Engineer: The target is a ubiquitin-like domain-containing protein from jawed vertebrates, possibly just one domain of it. The site is a face of β-strands and their adjoining loops, and the binder is an 84-residue minibinder.

The target sequence is: MGDIYQIVVIGFRGEKKTVDVATSEDDFNKTTISAFKEKLMVKFPELKGAQFRMMFTDVQLEDTDTFSMRKILNKSTIFLIVRMPGGAAPAHTHTHTHPAG

The starting binder is: SEAARRAYVKSLLGDYKGNVDGIVKAFRNSKLSNKEIDQYIKTAKRLYKDFKSDAEGYEEFIEEFKEKVDDAVEEMEEVKRANQ

Predicted starting complex, target first:
Amino acid sequence: MGDIYQIVVIGFRGEKKTVDVATSEDDFNKTTISAFKEKLMVKFPELKGAQFRMMFTDVQLEDTDTFSMRKILNKSTIFLIVRMPGGAAPAHTHTHTHPAG
Amino acid sequence: SEAARRAYVKSLLGDYKGNVDGIVKAFRNSKLSNKEIDQYIKTAKRLYKDFKSDAEGYEEFIEEFKEKVDDAVEEMEEVKRANQ
């Protein structure tokens, strides 16, 4: 019954989960994305070792962001976006096309 | 090398398409307010912008992903209009 501050998370398979974050507004606002990721790994153990981005609306969240900095409110939706595991992309070429041969 | 870049971009296309599939699946399995639908649409559109940048020079891959994102966005916008 008390105050429970939550985030709705959409996984890359479309699973919707509600994650309890804090029992006070102050603790919720101070939550870092890195701390939130740890709570998320408990809920989604399949994410351990996975490379992913977190999106709030059209903003990509960084580990050092706090919920207050990004105006993330109670029951906001965060999307998990899969990205390439650790592999380095080759340097971008300066041409936007390459010949077919 | 160009061969390595192409392989990387093709792998990214698969991941980006999978992410859109996840957005659409969550959308279909949820009862969403128009404000929530707007968030889904914004995320899908951001993924297109990101992929277009990541896949610079690979027009076939960009067009393939655009088609997928356009379909997802149209589905979500239709529901949003019906909710008004």
């Amino acid at each position: 019954m008390g105050d429970i501050y939550q985030i709705v998370v959409i996984g890359f398979r479309g699973e919707k989960k509600t994650v309890d974050v804090a029992t006070s507004e102050d603790d919720f606002n101070k939550t870092t994305i890195s701390a939130f990721k740890e709570k998320l790994m408990v809920k989604f153990p399949e994410l351990k070792g996975a490379q992913f981005r977190m999106m709030f609306t059209d903003v990509q969240l960084e580990d050092t962001d706090t919920f207050s900095m990004r105006k993330i409110l109670n029951k906001s939706t965060i999307f998990l976006i899969v990205r390439m595991p650790g592999g380095a992309a080759p340097a971008h070429t300066h041409t936007h096309t390459h010949p077919a041969g | 090398s160009e061969a390595a870049r192409r392989a990387y971009v093709k792998s990214l296309l698969g991941d980006y398409k999978g992410n859109v599939d996840g957005i659409v699946k969550a959308f279909r399995n949820s009862k969403l307010s128009n404000k929530e639908i707007d968030q889904y649409i914004k995320t899908a559109k951001r993924l297109y912008k990101d992929f277009k940048s990541d896949a610079e020079g690979y027009e076939e891959f960009i067009e393939e992903f655009k088609e997928k994102v356009d379909d997802a966005v149209e589905e979500m916008e239709e529901v949003k209009r019906a909710n008004q």

How do they meet?

Analyst: Through the binder's first two helices. I23, A26, Y40 and L47 cover a hydrophobic patch formed by target I10, F79 and I81. N19, T43 and R46 hydrogen-bond to the target's backbone, and D50 forms a salt bridge with target R53. All structures and binding effects here are computed, not measured.

Engineer: Let's call the best design so far the parent, and take residues as the binder's unless we say target. How does the E2H, Y40M mutant stack up against the start?

Analyst: Far behind it in predicted binding. Position 2, in helix 1, makes no lasting contact either way. In helix 2, Y40 lies against target I10 and F79, while methionine keeps only F79. Losing the broad ring may uncover part of the patch, though E2H could contribute too.

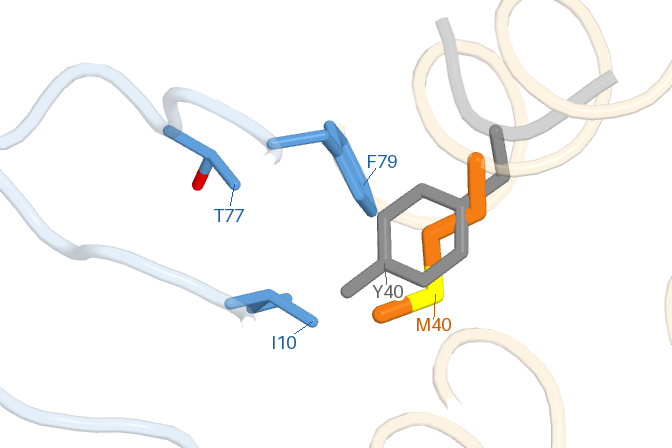
Y40M beside target I10, T77 and F79, with the old side chain gray, the new one orange and target residues blue. These views use one predicted model apiece and draw its polar contacts as dashes; the text goes by what most predictions agree on, which may be fewer bonds.

Engineer: Tell me what Y8E with Y16D does to affinity.

Analyst: It raises predicted affinity, so this mutant becomes the parent. Both changes are in helix 1, where position 8 has no stable contact before or after. Position 16 trades a hydrogen bond to target R53 for a salt bridge with target R83. The binder shifts, and D54 pairs with that arginine too, while packing against target V82, G14 and T57 lessens. Acids plausibly suit this basic loop residue, but neither change is isolated.

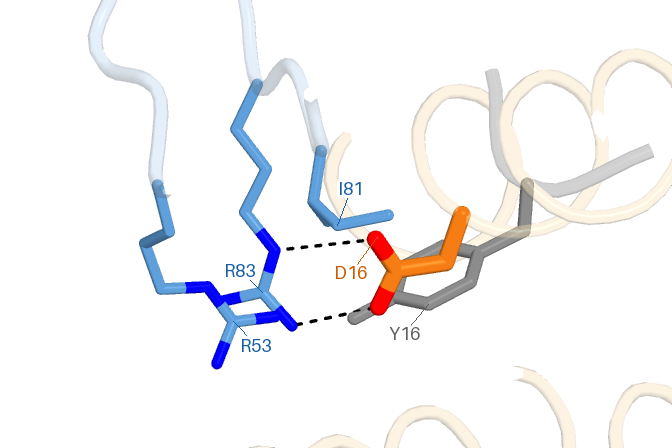
Y16D with target R53, I81 and R83.

Engineer: Does K25L with S30M improve binding, or is it a liability?

Analyst: It's a severe predicted liability, with no reliable placement on the target. In the parent, K25 in helix 1 rests against target G14, and S30 in the following loop hydrogen-bonds to target K16. Two greasy replacements may suit this polar edge poorly.

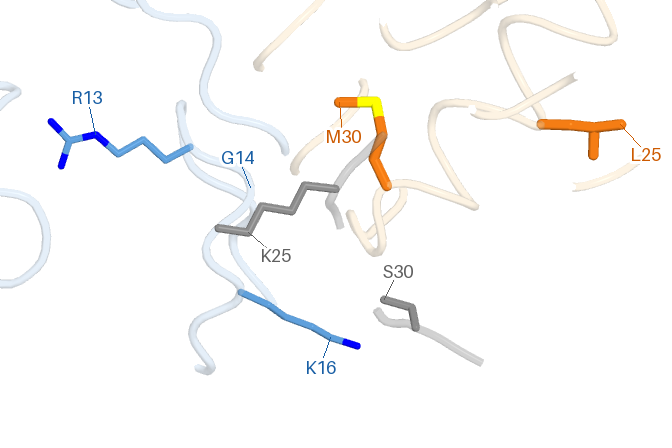
S30M and K25L overlaid on the parent's pose, near target R13, G14 and K16.

Engineer: Would A26F with D50E be a gain or a loss?

Analyst: A large predicted loss. A26, in helix 1, touches target I10, and phenylalanine reaches target T77 and F79 as well. E50, in helix 2, keeps the salt bridge to target R53. However, S30 loses its bond to target K16, and R46 its packing on target D58. The larger side chains may disturb their neighbours' fit.

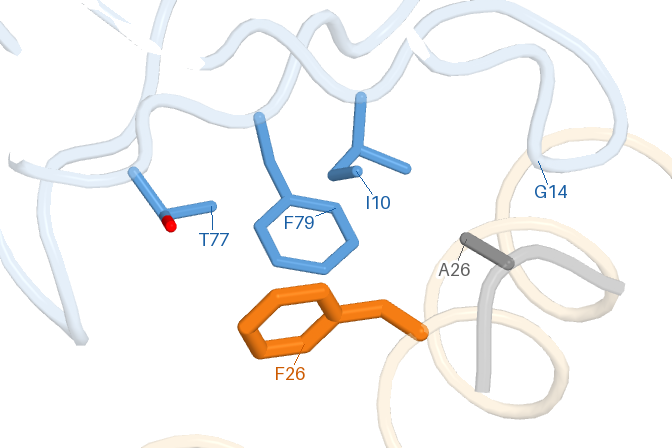
A26F among target I10, G14, T77 and F79.

Engineer: How does D15I with L47S compare with the parent?

Analyst: It's predicted to fall far behind. D15, in helix 1, contacts target R83 and hydrogen-bonds to the backbone of target M84. Isoleucine instead meets target V82 and A88 in a shifted pose. In helix 2, serine gives up leucine's hold on target I81. Either the lost bond or the lost hydrophobic cover could be responsible.

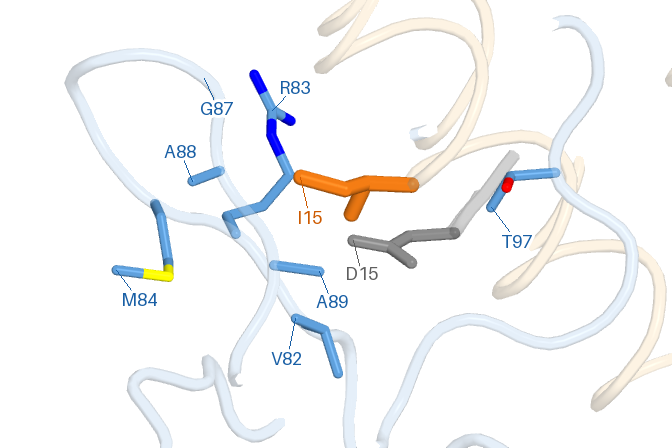
D15I with target residues including V82, R83, M84 and A88.

Engineer: What does Q39M with L47K do to affinity?

Analyst: It lowers predicted affinity sharply, and no dependable bound structure emerges. These helix 2 positions meet target T57 and I81, respectively, in the parent. Lysine would bring a charge to the hydrophobic patch, a likely cost, although Q39M may share the blame.

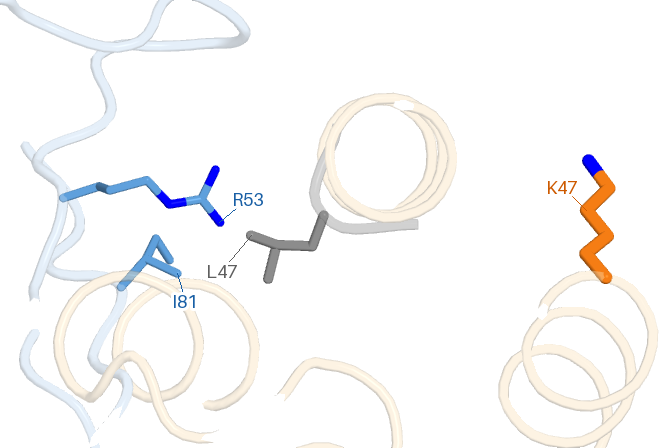
L47K overlaid on the parent's pose, beside target R53 and I81.

Engineer: Is K25I with L47A an improvement or a liability?

Analyst: A predicted liability. Isoleucine preserves the contact that K25 makes with target G14, but alanine falls short of target I81. As with serine, shortening residue 47 removes that packing, which suggests leucine's reach matters.

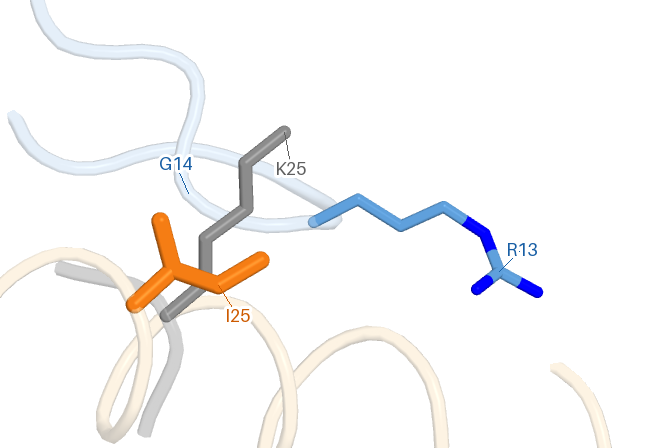
K25I next to target R13 and G14.

Engineer: Would N19S with G22I be a gain or a loss for binding?

Analyst: A heavy computed loss, with the binding pose left uncertain. In the parent's helix 1, N19 sits against target I81 and hydrogen-bonds to the backbone of target V82, while G22 skims the target from I10 to G14. Serine may be too short for that bond, and isoleucine too bulky for so close an approach.

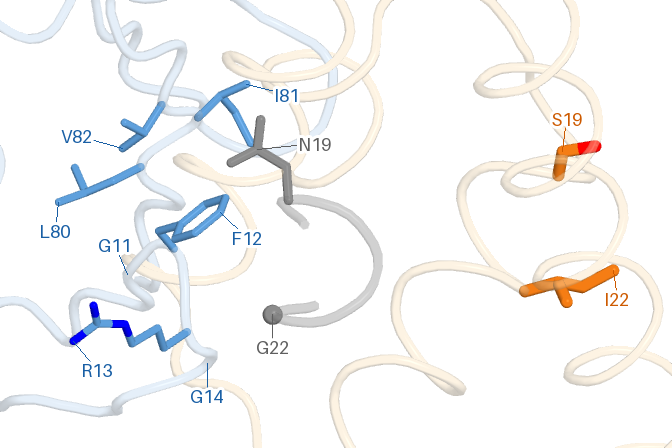
N19S and G22I overlaid on the parent's pose, with target G11 to G14 and L80 to V82.

Engineer: How does I23V with A26E stack up?

Analyst: Far behind the parent, as modelled. In helix 1, valine retains the contact of I23 with target F79. E26 still touches target I10 and adds a salt bridge to target K16, but S30 loses its bond to that lysine and K25 leaves target G14. The new charge pair may come at the expense of existing contacts.

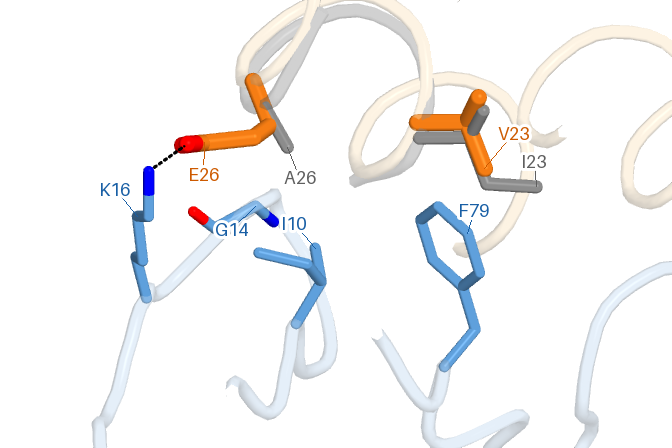
A26E and I23V with target I10, G14, K16 and F79.

Engineer: Tell me how S11G with D16Y affects affinity.

Analyst: It lowers the expected affinity. S11, in helix 1, only grazes target M84 and G86, and glycine has no lasting contact. With tyrosine back at 16, the binder moves, and target R83 loses its salt bridges to positions 16 and 54 and its packing with L12 and D15. That points to a role for D16, though glycine could also weaken the helix.

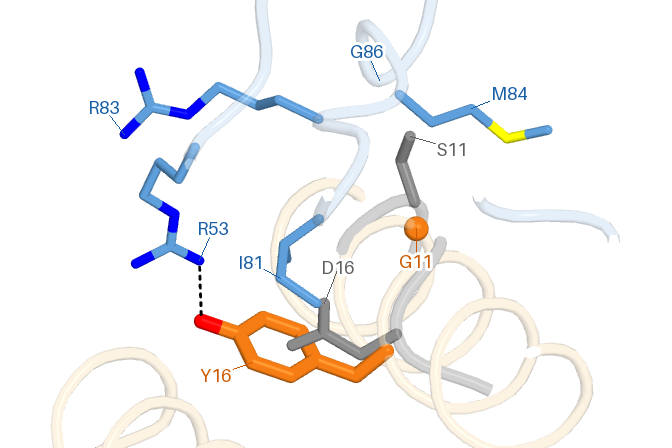
D16Y and S11G with target R53, I81, R83, M84 and G86.

Engineer: Does D15W with A26Y help binding or hurt it?

Analyst: It's predicted to hurt badly. Tryptophan spreads over target F12, V82 to M84 and A88 to P90, swapping the backbone bond at target M84 for one at G87. Y26 keeps target I10 and adds F79 and a hydrogen bond to T77. Yet the pose shifts, separating S30 from target K16 and T43 from target F79. The added surface apparently fails to make up for the altered fit.

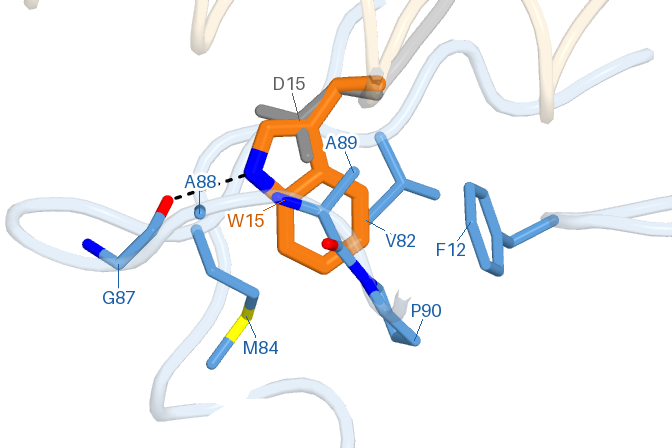
D15W with target residues including F12, V82, M84 and G87 to P90.

Engineer: Is K25E with L47F a gain or a loss?

Analyst: A large loss in predicted binding. Residue 25 still meets target G14, and F47 keeps target I81 while adding M55, so the contacts don't explain it. The charge reversal or the ring's shape could be at fault.

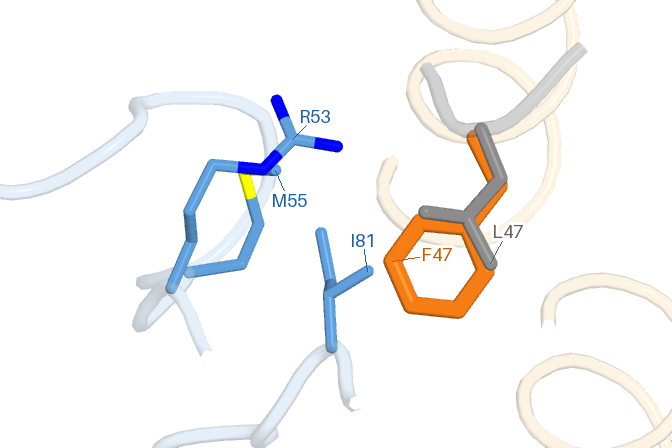
L47F beside target R53, M55 and I81.

Engineer: Where does S11I with N19L stand against the parent?

Analyst: Far behind in the prediction, without a trustworthy pose. S11 has little contact to lose, only brushing target M84 and G86. Leucine is close to asparagine in size but lacks the amide to bond with the backbone of target V82. Both mutants replacing N19 fare poorly, which implicates that bond, though each carries a second change.

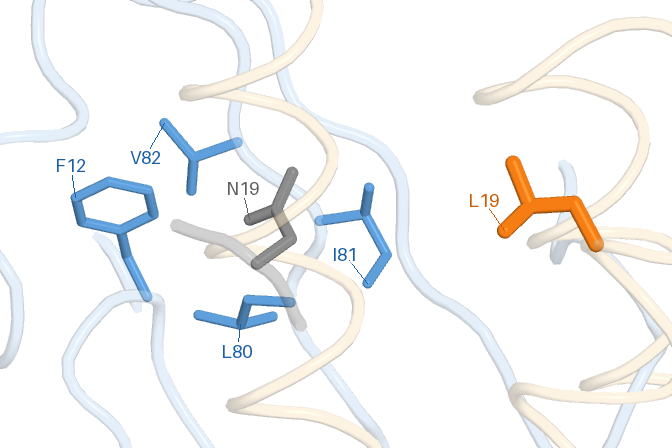
N19L overlaid on the parent's pose, near target F12, L80, I81 and V82.

Engineer: What happens to affinity with T43W and D54F?

Analyst: It's predicted to drop steeply. Both are in helix 2. T43 touches target F79 and hydrogen-bonds to the backbone of target T57. Tryptophan covers target M55, F79 and I81 but forfeits that bond, and F54 loses the salt bridge to target R83. The binder shifts, and R46 stops packing on target D58. Aromatic bulk seems a poor substitute for these polar links.

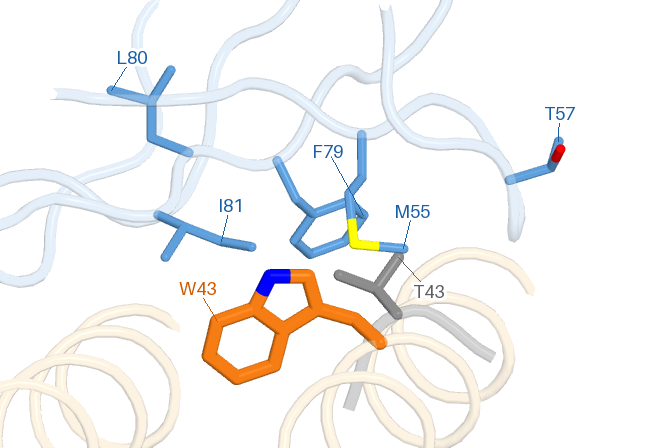
T43W among target M55, T57, F79, L80 and I81.

Engineer: Does A26L with F51Q improve binding, or is it a liability?

Analyst: It's a major predicted liability, and no convincing complex results. Leucine may crowd the spot where alanine meets target I10. F51, in helix 2, hardly reaches target R83, so any cost of glutamine there might arise within the binder's own fold.

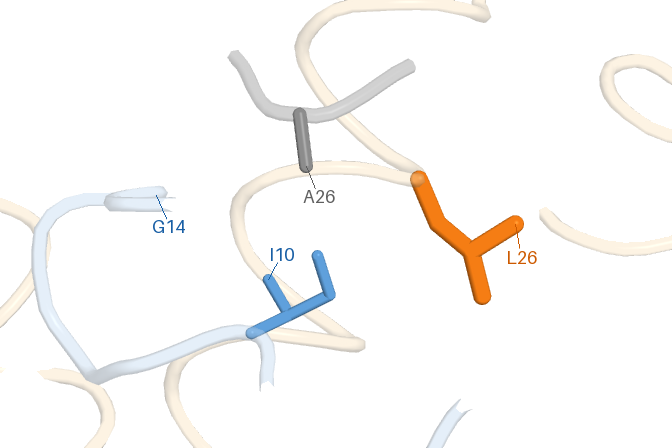
A26L overlaid on the parent's pose, by target I10 and G14.

Engineer: Would D21N with A44L be a gain or a loss?

Analyst: A predicted gain, making this mutant the parent. Neither position 21 in helix 1 nor 44 in helix 2 holds a target contact, before or after. Elsewhere, N19 regains packing on target V82, A26 on target G14 and K42 on target T57, while L12, D16 and D54 let go of target R83. The effect looks indirect, perhaps through helix packing or the removed charge, and can't be assigned to either change.

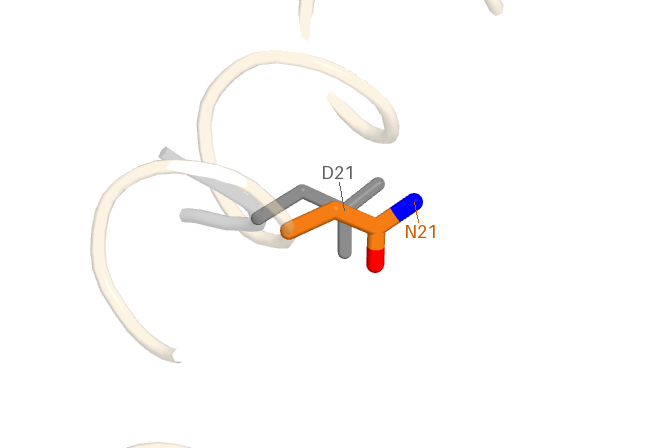
D21N, with no target residue close enough to draw.

Engineer: How does E8Y with D16Y stack up against this parent?

Analyst: Behind it in computed binding. This restores both original tyrosines. Position 8 goes from grazing target G87 to grazing target P85. D16 now only brushes target R53 and I81, whereas tyrosine lies against target M84. The acidic pair is therefore preferred even without the salt bridge to target R83, for reasons the contacts leave unclear.

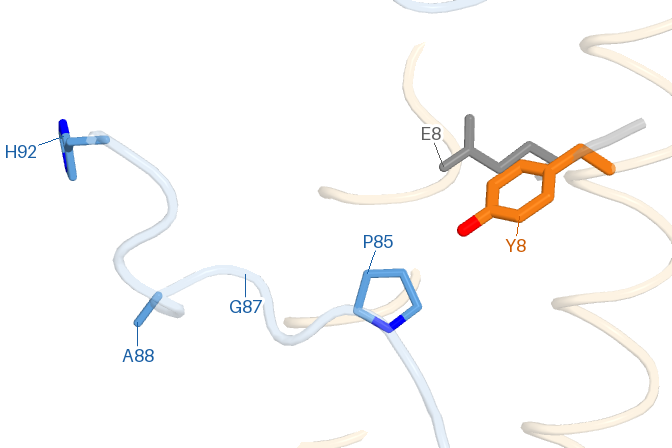
E8Y near target P85, G87, A88 and H92.

Engineer: Which design comes out best overall?

Analyst: The one carrying Y8E, Y16D, D21N and A44L. It is predicted to bind better than the start, with a confidently modelled interface.

Its sequence is: SEAARRAEVKSLLGDDKGNVNGIVKAFRNSKLSNKEIDQYIKTLKRLYKDFKSDAEGYEEFIEEFKEKVDDAVEEMEEVKRANQ

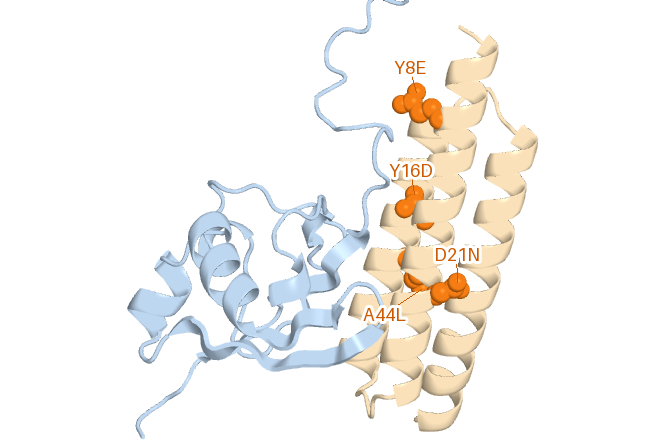
The final complex, with the target pale blue, the binder pale orange and side chains that differ from the start as orange spheres.

Engineer: What does this target want from a binder?

Analyst: The predictions favor a closely fitted hydrophobic centre: I23 and aromatic Y40 on target F79, leucine at 47 on target I81, and a small alanine at 26 against target I10 and G14. Around it they favor polar anchors, with N19, K25, T43 and R46 bonding to the target backbone at V82, R13, T57 and D58, respectively, and acidic D50 pairing with target R53. Q39 and K42 flank target T57. Away from the main contacts, they favor E8 with D16 and N21 with L44, each as a pair.

They argue against bulk at 22, 26 or 43, replacing the amide at 19 or the ring at 40, and making 47 short, charged or aromatic. Every mutant carries two changes, so these preferences for single positions remain inferences. Still, several mutants add contacts and are predicted to bind far worse, so keeping the fit and the backbone hydrogen bonds appears more valuable than covering more surface.